Design review of a minibinder against a DUF4166 domain-containing protein from Ahniella

Target sequence: MSADIPTLATPRLFQSLLGAGFAQLPAANQAMHQIAGRSEAHGHARIERGRNLLARLVGAMARMPTAADRAPLCVRFDTVNPYTEQWTRRFGTQAFSSRLAMEHGALVERLFPLTLRFRLQVADGVLHWQLLDARVLGLIPMPRWFAPSVEAREWSDAGRYHFLAGVSLPGVGLIVRYQGSLDAPKPCPF

Starting binder sequence: LLFLFLFFYFRFGKAFHDFFSKLNEKGENEEEAFEELGEEYAKKNPEFKKFVEFMKKMMKKYFS

Folding the sequences together gives this model.
Amino acid sequence: MSADIPTLATPRLFQSLLGAGFAQLPAANQAMHQIAGRSEAHGHARIERGRNLLARLVGAMARMPTAADRAPLCVRFDTVNPYTEQWTRRFGTQAFSSRLAMEHGALVERLFPLTLRFRLQVADGVLHWQLLDARVLGLIPMPRWFAPSVEAREWSDAGRYHFLAGVSLPGVGLIVRYQGSLDAPKPCPF
Amino acid sequence: LLFLFLFFYFRFGKAFHDFFSKLNEKGENEEEAFEELGEEYAKKNPEFKKFVEFMKKMMKKYFS
Repeated sequence: MSADIPTLATPRLFQSLLGAGFAQLPAANQAMHQIAGRSEAHGHARIERGRNLLARLVGAMARMPTAADRAPLCVRFDTVNPYTEQWTRRFGTQAFSSRLAMEHGALVERLFPLTLRFRLQVADGVLHWQLLDARVLGLIPMPRWFAPSVEAREWSDAGRYHFLAGVSLPGVGLIVRYQGSLDAPKPCPF
Repeated sequence: LLFLFLFFYFRFGKAFHDFFSKLNEKGENEEEAFEELGEEYAKKNPEFKKFVEFMKKMMKKYFS
């Protein structure tokens, strides 16, 4: 069958994962996923937290941002290599980081102590992240009855990048959900 | 700390879900009921006592 065909451009993580599907994303979404070096995007997000005792503690222990109707948001994107990015999400004064990489055709997000594997799909201009599985410390698979439920989408509205991300645990309920929008990313110094 | 929570979450399985389901039924009284219900479950399983103590420590750390 066909051999490796050299790429004229240097594809980034999401371009590699989505292939031809990347071009189906709206321009604002494509721009968010074509970062070289370091860039920041600014915007706002609504943050929801689970209200029961266990959900509140889990969210706190995971250092998830506290609930807010409209928190300032800054996302910093660092390109580690063409197949690996580091994202630092800052909601007001609270921040968390994760490392995203392509492994065996899937998007792998490492957010200690969890490793999450996703399949990416584009439908009607919306990028969906479908959770395939979760592991603890990179090794211990979470059985289905304990694995997180993840809701994750990206789209464009009025030329702006929009997103939603939510995480729930069986027996606990909603841990955190945040949704909002970002301005176009801008290069920033290291 | 999250790792320790996940350890307890996996370790106790149905007992964990049962405990928190009953605790959640208390609604606004969850924090008040935690001690009493925790003692009840710890009688049945001494290892659960370690979980209860861990959770009390986390509540003190994050809720005050």

All structures here are computed, and each mutation's effect is inferred from the predicted interface rather than measured.

The first candidate makes Phe3→Leu in the binder's first helix, where the ring rests on target Val136 and Leu137. The variant is predicted to enhance affinity. Leucine keeps Leu137 and trades Val136 for Pro113, suggesting that a smaller hydrophobic group fits better. It replaces the starting design as the reference, the best design so far, on which each new candidate is built.

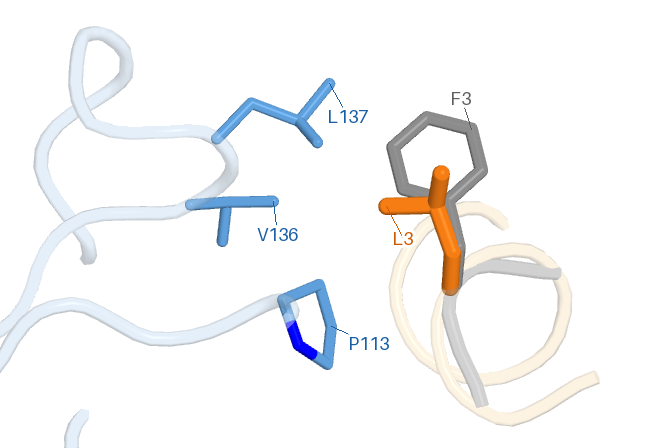
Phe3→Leu beside target Pro113, Val136 and Leu137, with the old side chain gray, the new one orange and target residues blue. These views use one predicted model apiece and draw its polar contacts as dashes; the text goes by what most predictions agree on, which may be fewer bonds.

Phe54→Met + Met55→Trp changes fourth-helix residues that touch target Met61 and Leu57, respectively. When the pair is introduced, the modelled complex is much weaker. No reliable binding geometry emerges, so crowding by tryptophan is only a possibility. The reference stands.

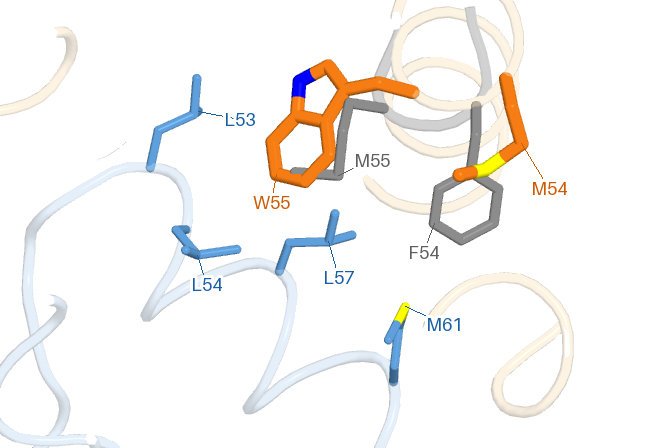
Phe54→Met + Met55→Trp near target Leu53, Leu54, Leu57 and Met61.

In Phe10→Trp + Gly13→Trp + Leu23→Met, binder Phe10 lies against target Val136, Met142 and Phe146, while Gly13 grazes Phe146 and Leu23 grazes Leu53. Should these be made, predicted recognition deteriorates sharply. The binder's placement becomes uncertain, perhaps because the tryptophans need too much room or the loop needs glycine's flexibility. None is kept.

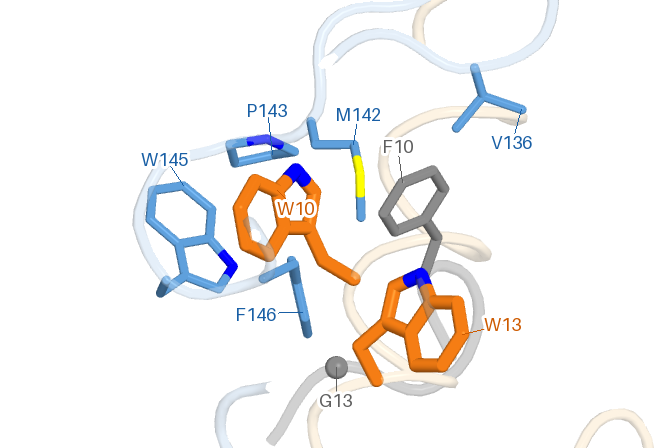
Phe10→Trp + Gly13→Trp, overlaid on the earlier pose, near target Val136, Met142 and Phe146.

Leu1→Ile + Asn24→Tyr + Met58→Phe alters binder Leu1 and Met58, both on target Met61, and Asn24, on target Asn52. The expectation is that this greatly weakens binding. The model settles on no dependable arrangement, leaving the cause unclear, and the reference stays.

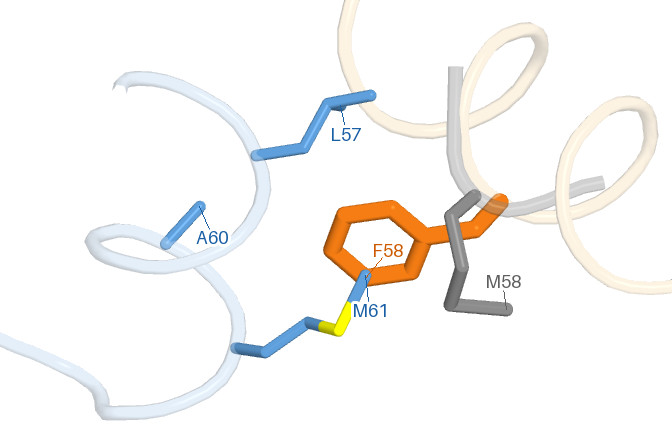
Met58→Phe near target Leu57, Ala60 and Met61.

Next is Tyr9→Arg + Phe20→Arg. Binder Tyr9 leans on target Phe146 and hydrogen-bonds to the backbone of Phe146 and Pro170, while binder Phe20 covers target Leu54. The predicted outcome is a large loss of binding. Charge beside hydrophobic surface may be costly, but without a trustworthy pose neither arginine can be singled out. The pair is dropped.

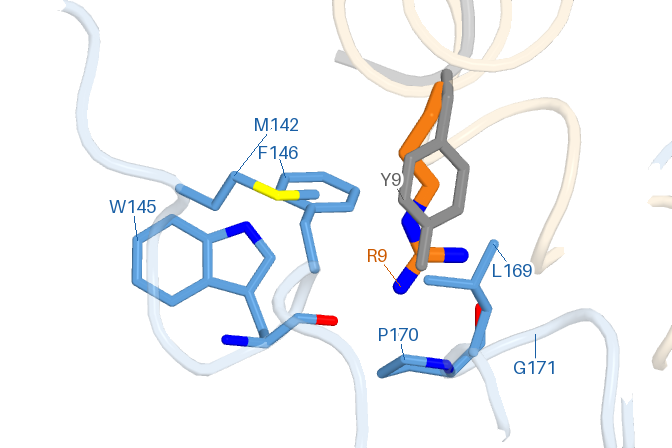
Tyr9→Arg, overlaid on the earlier pose, near target Phe146, Leu169 and Pro170.

Phe5→Tyr + Tyr9→Phe adds a hydroxyl to the ring touching target Leu54, Val58 and Met61, and removes the one at binder position 9. The variant is predicted to lower affinity and is discarded. Its docking is uncertain, but burying one hydroxyl and losing another's hydrogen bonds could both hurt.

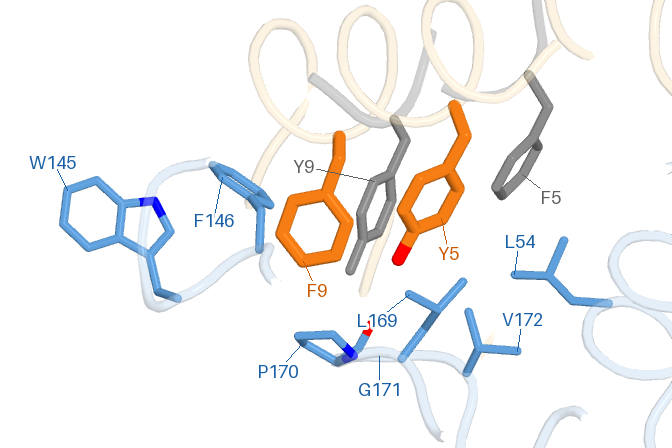
Phe5→Tyr + Tyr9→Phe near target Leu54, Phe146, Pro170 and Val172.

Leu2→Phe + Tyr9→Met + Phe63→Ala changes the same tyrosine, plus Leu2, on target Met61, Ala62 and Pro113, and Phe63, on target Leu53, Arg56 and Leu57. With these introduced, the computed complex is weaker. Binder Phe2 adds target Leu114, but Met9 packs without the backbone hydrogen bonds and Ala63 hardly reaches its partners. Those losses probably outweigh the gain, and the reference holds.

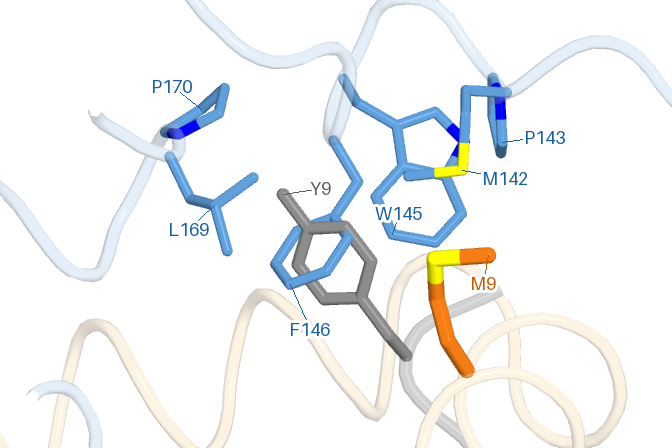
Tyr9→Met among target Met142, Pro143, Trp145 and Phe146.

Leu1→Asp + Tyr9→Arg pairs the binder's first residue, on target Met61, with its hydrogen-bonding tyrosine. Should both be made, recognition is predicted to improve greatly. Asp1 still touches Met61, and Arg9 preserves the bonds to target Phe146 and Pro170. Arginine is a good donor for backbone carbonyls, and aspartate may stabilize the start of the helix, though their contributions cannot be separated. The earlier loss with Arg9 evidently depended on its context, possibly Arg20. This becomes the reference.

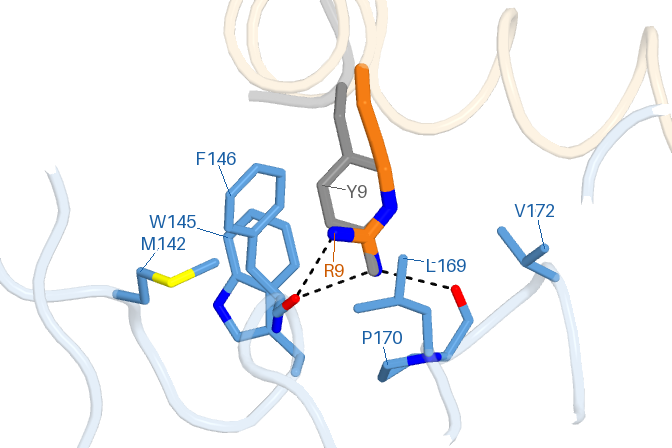
Tyr9→Arg near target Phe146, Leu169 and Pro170.

Phe20→Ser + Asn24→Gln changes second-helix residues that cover target Leu54 and brush target Asn52. The expectation is that this strengthens binding. Ser20 hydrogen-bonds to the backbone of target Gly171, and the longer Gln24 reaches Asn52. A small polar group seems to suit this loop. Both are carried forward.

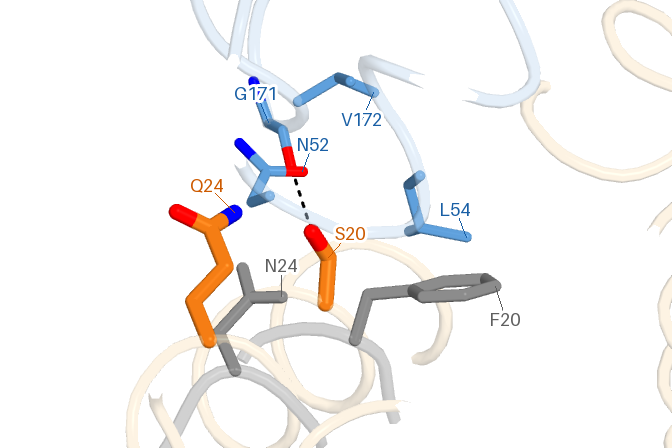
Phe20→Ser + Asn24→Gln near target Asn52, Leu54 and Gly171.

Arg9→Gln + Glu30→Asp + Tyr62→Lys alters the arginine bonded to target Phe146 and Pro170, a glutamate bonded to the backbone of target Leu53, and a ring on target Ala60 and Met61. The modelled outcome is a loss of binding. Gln9 loses the bond to Phe146, the shorter Asp30 loses its bond to Leu53, and Lys62 brings positive charge near target Arg63. Any could contribute, and none is retained.

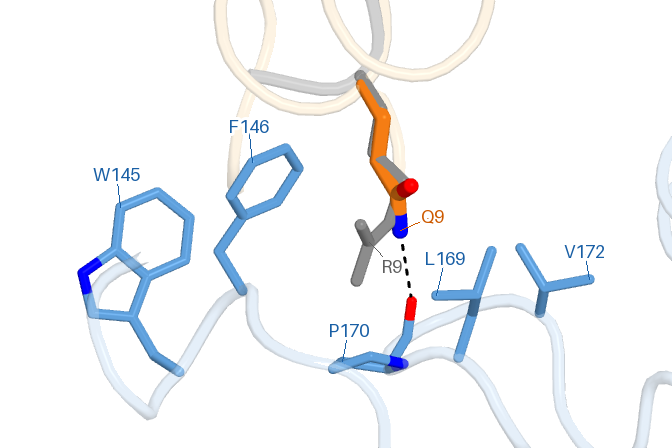
Arg9→Gln near target Phe146, Leu169 and Pro170.

Asp1→Tyr + Phe10→Gln + Glu30→Tyr replaces residues touching target Met61, Phe146, and Asn52 and Leu53, respectively. The variant is predicted to lower affinity substantially. Tyr1 keeps Met61, but Gln10 leaves Phe146 and Tyr30 touches Leu53 without hydrogen-bonding. Losing both hydrophobic cover and a polar anchor is a plausible cause. The reference is unchanged.

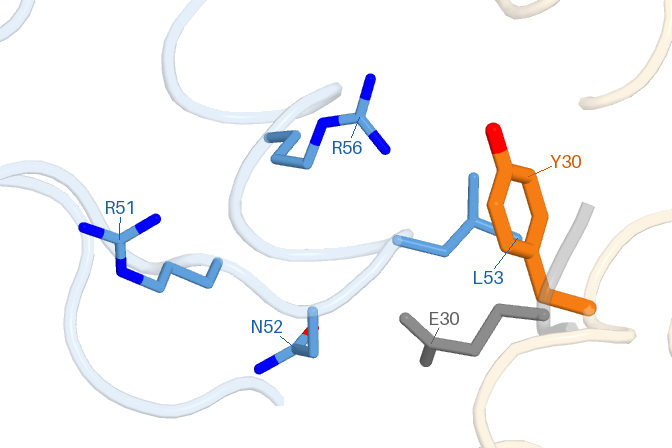
Glu30→Tyr near target Asn52, Leu53 and Arg56.

Asp1→Leu + Met58→Glu changes two binder neighbours of target Met61. When they are introduced, the predicted complex is weaker. Leu1 maintains contact, whereas Glu58 only skims target Leu57 and Met61. A carboxylate probably suits this greasy patch poorly, though removing Asp1 may also matter. Neither is kept.

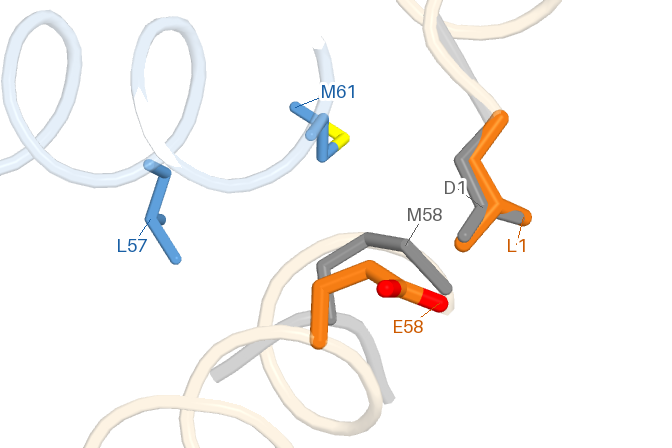
Asp1→Leu + Met58→Glu near target Leu57 and Met61.

In Phe7→Leu + Phe10→Met + His17→Met, binder Phe7 has no stable partner, Phe10 touches target Phe146, and His17 touches target Pro170 and Gly171. Should these be made, modelled recognition improves. Leu7 grazes target Ile140, Met10 settles against it, and Met17 adds target Trp145 and Phe146. Flexible nonpolar chains may follow this surface better than rings. The trio enters the reference.

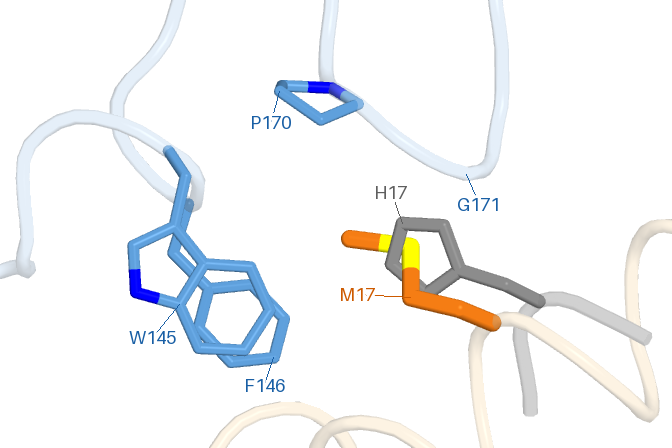
His17→Met near target Trp145, Phe146, Pro170 and Gly171.

Arg9→Tyr + Met17→Phe puts rings at two binder positions that share target Phe146 and Pro170. The expectation is that binding stays about the same. Tyr9 makes the same backbone bonds and adds target Met142, while Phe17 gives up target Trp145. Hydrogen bonding may matter more than charge at position 9. The reference keeps Arg9 and Met17.

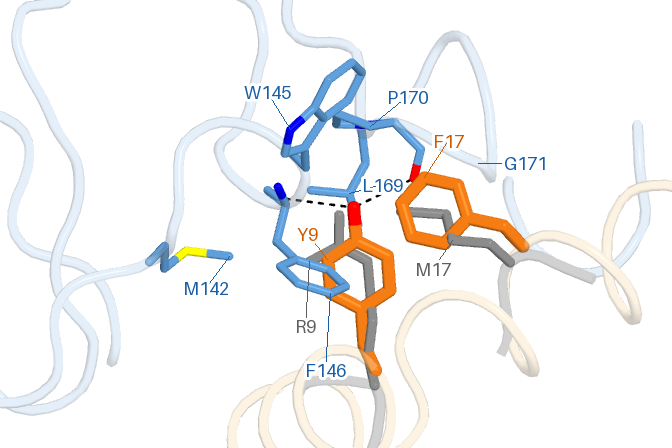
Arg9→Tyr + Met17→Phe near target Met142, Trp145, Phe146 and Pro170.

Leu4→Thr + Glu30→Gln + Phe63→Leu changes a leucine with no steady partner, the glutamate bonded to target Leu53, and the ring on target Leu53, Arg56 and Leu57. The computed outcome is a gain in binding. Thr4 stays off the interface, Gln30 keeps the backbone bond, and Leu63 retains Arg56 and Leu57. These contacts do not explain the gain. All three join the reference.

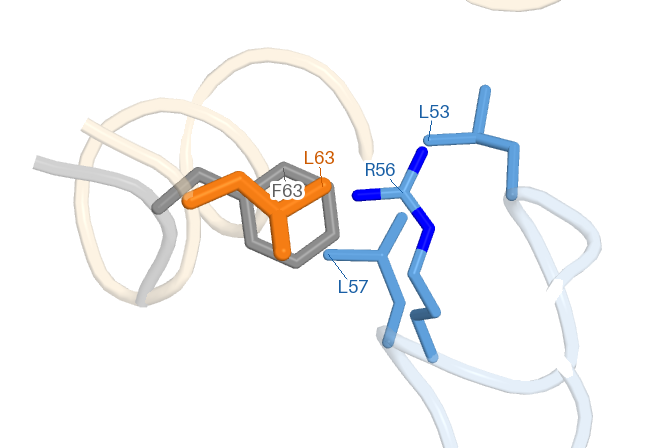
Phe63→Leu near target Leu53, Arg56 and Leu57.

Phe54→Ile + Tyr62→Trp replaces binder rings that both touch target Met61, with Tyr62 also on Ala60. The variant is predicted to lower affinity. Trp62 extends to target Leu57 and Arg63, but Ile54 loses steady contact, which may cost more than tryptophan adds. The reference stands.

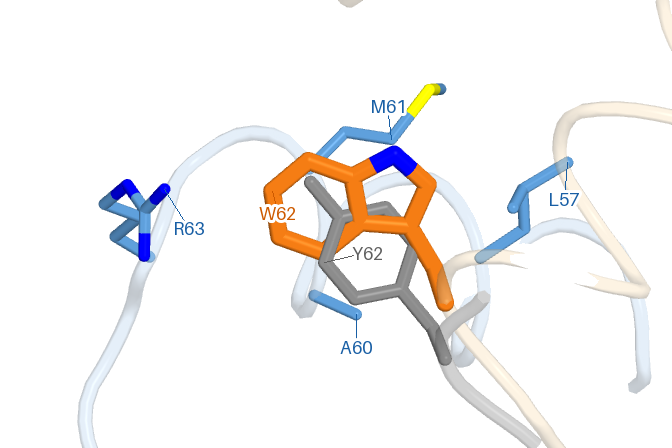
Tyr62→Trp near target Leu57, Ala60, Met61 and Arg63.

The best design is the reference completed by Leu4→Thr + Glu30→Gln + Phe63→Leu. It has a confidently modelled interface and is predicted to bind far better than the starting binder.

Final binder sequence: DLLTFLLFRMRFGKAFMDFSSKLQEKGENQEEAFEELGEEYAKKNPEFKKFVEFMKKMMKKYLS

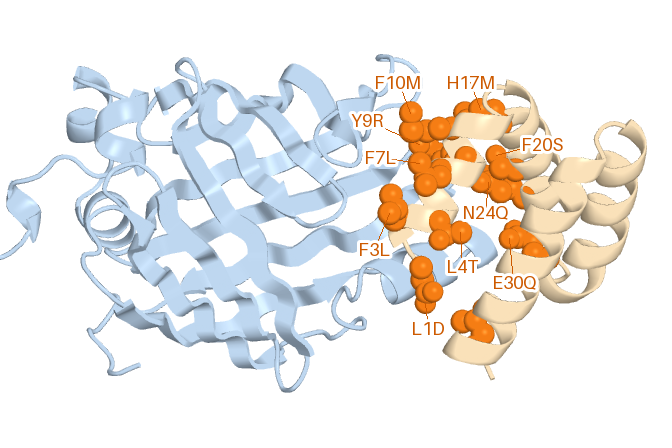
The final complex, with the target pale blue, the binder pale orange and side chains that differ from the start as orange spheres.

The predictions favor hydrophobic cover of the target helix carrying Leu53, Leu57 and Met61, supplied by binder Phe5, Phe34, Phe54, Met55, Met58, Met59, Tyr62 and Leu63. Around target Pro113, Leu137, Ile140 and Phe146, they favor medium nonpolar side chains: leucine at binder position 3 and methionine at 10 and 17. They also favor hydrogen bonds to the target backbone, from arginine or tyrosine at 9 to Phe146 and Pro170, serine at 20 to Gly171, and glutamine or glutamate at 30 to Leu53. Aspartate at 1 accompanies the large gain.

The predictions disfavor candidates that lose those bonds, add bulky rings at 13, 55 or 58, shrink 54, cut 63 to alanine, or place glutamine at 10, arginine at 20, glutamate at 58 or lysine at 62. Only Phe3→Leu is tested alone, so the other preferences are inferred from combinations.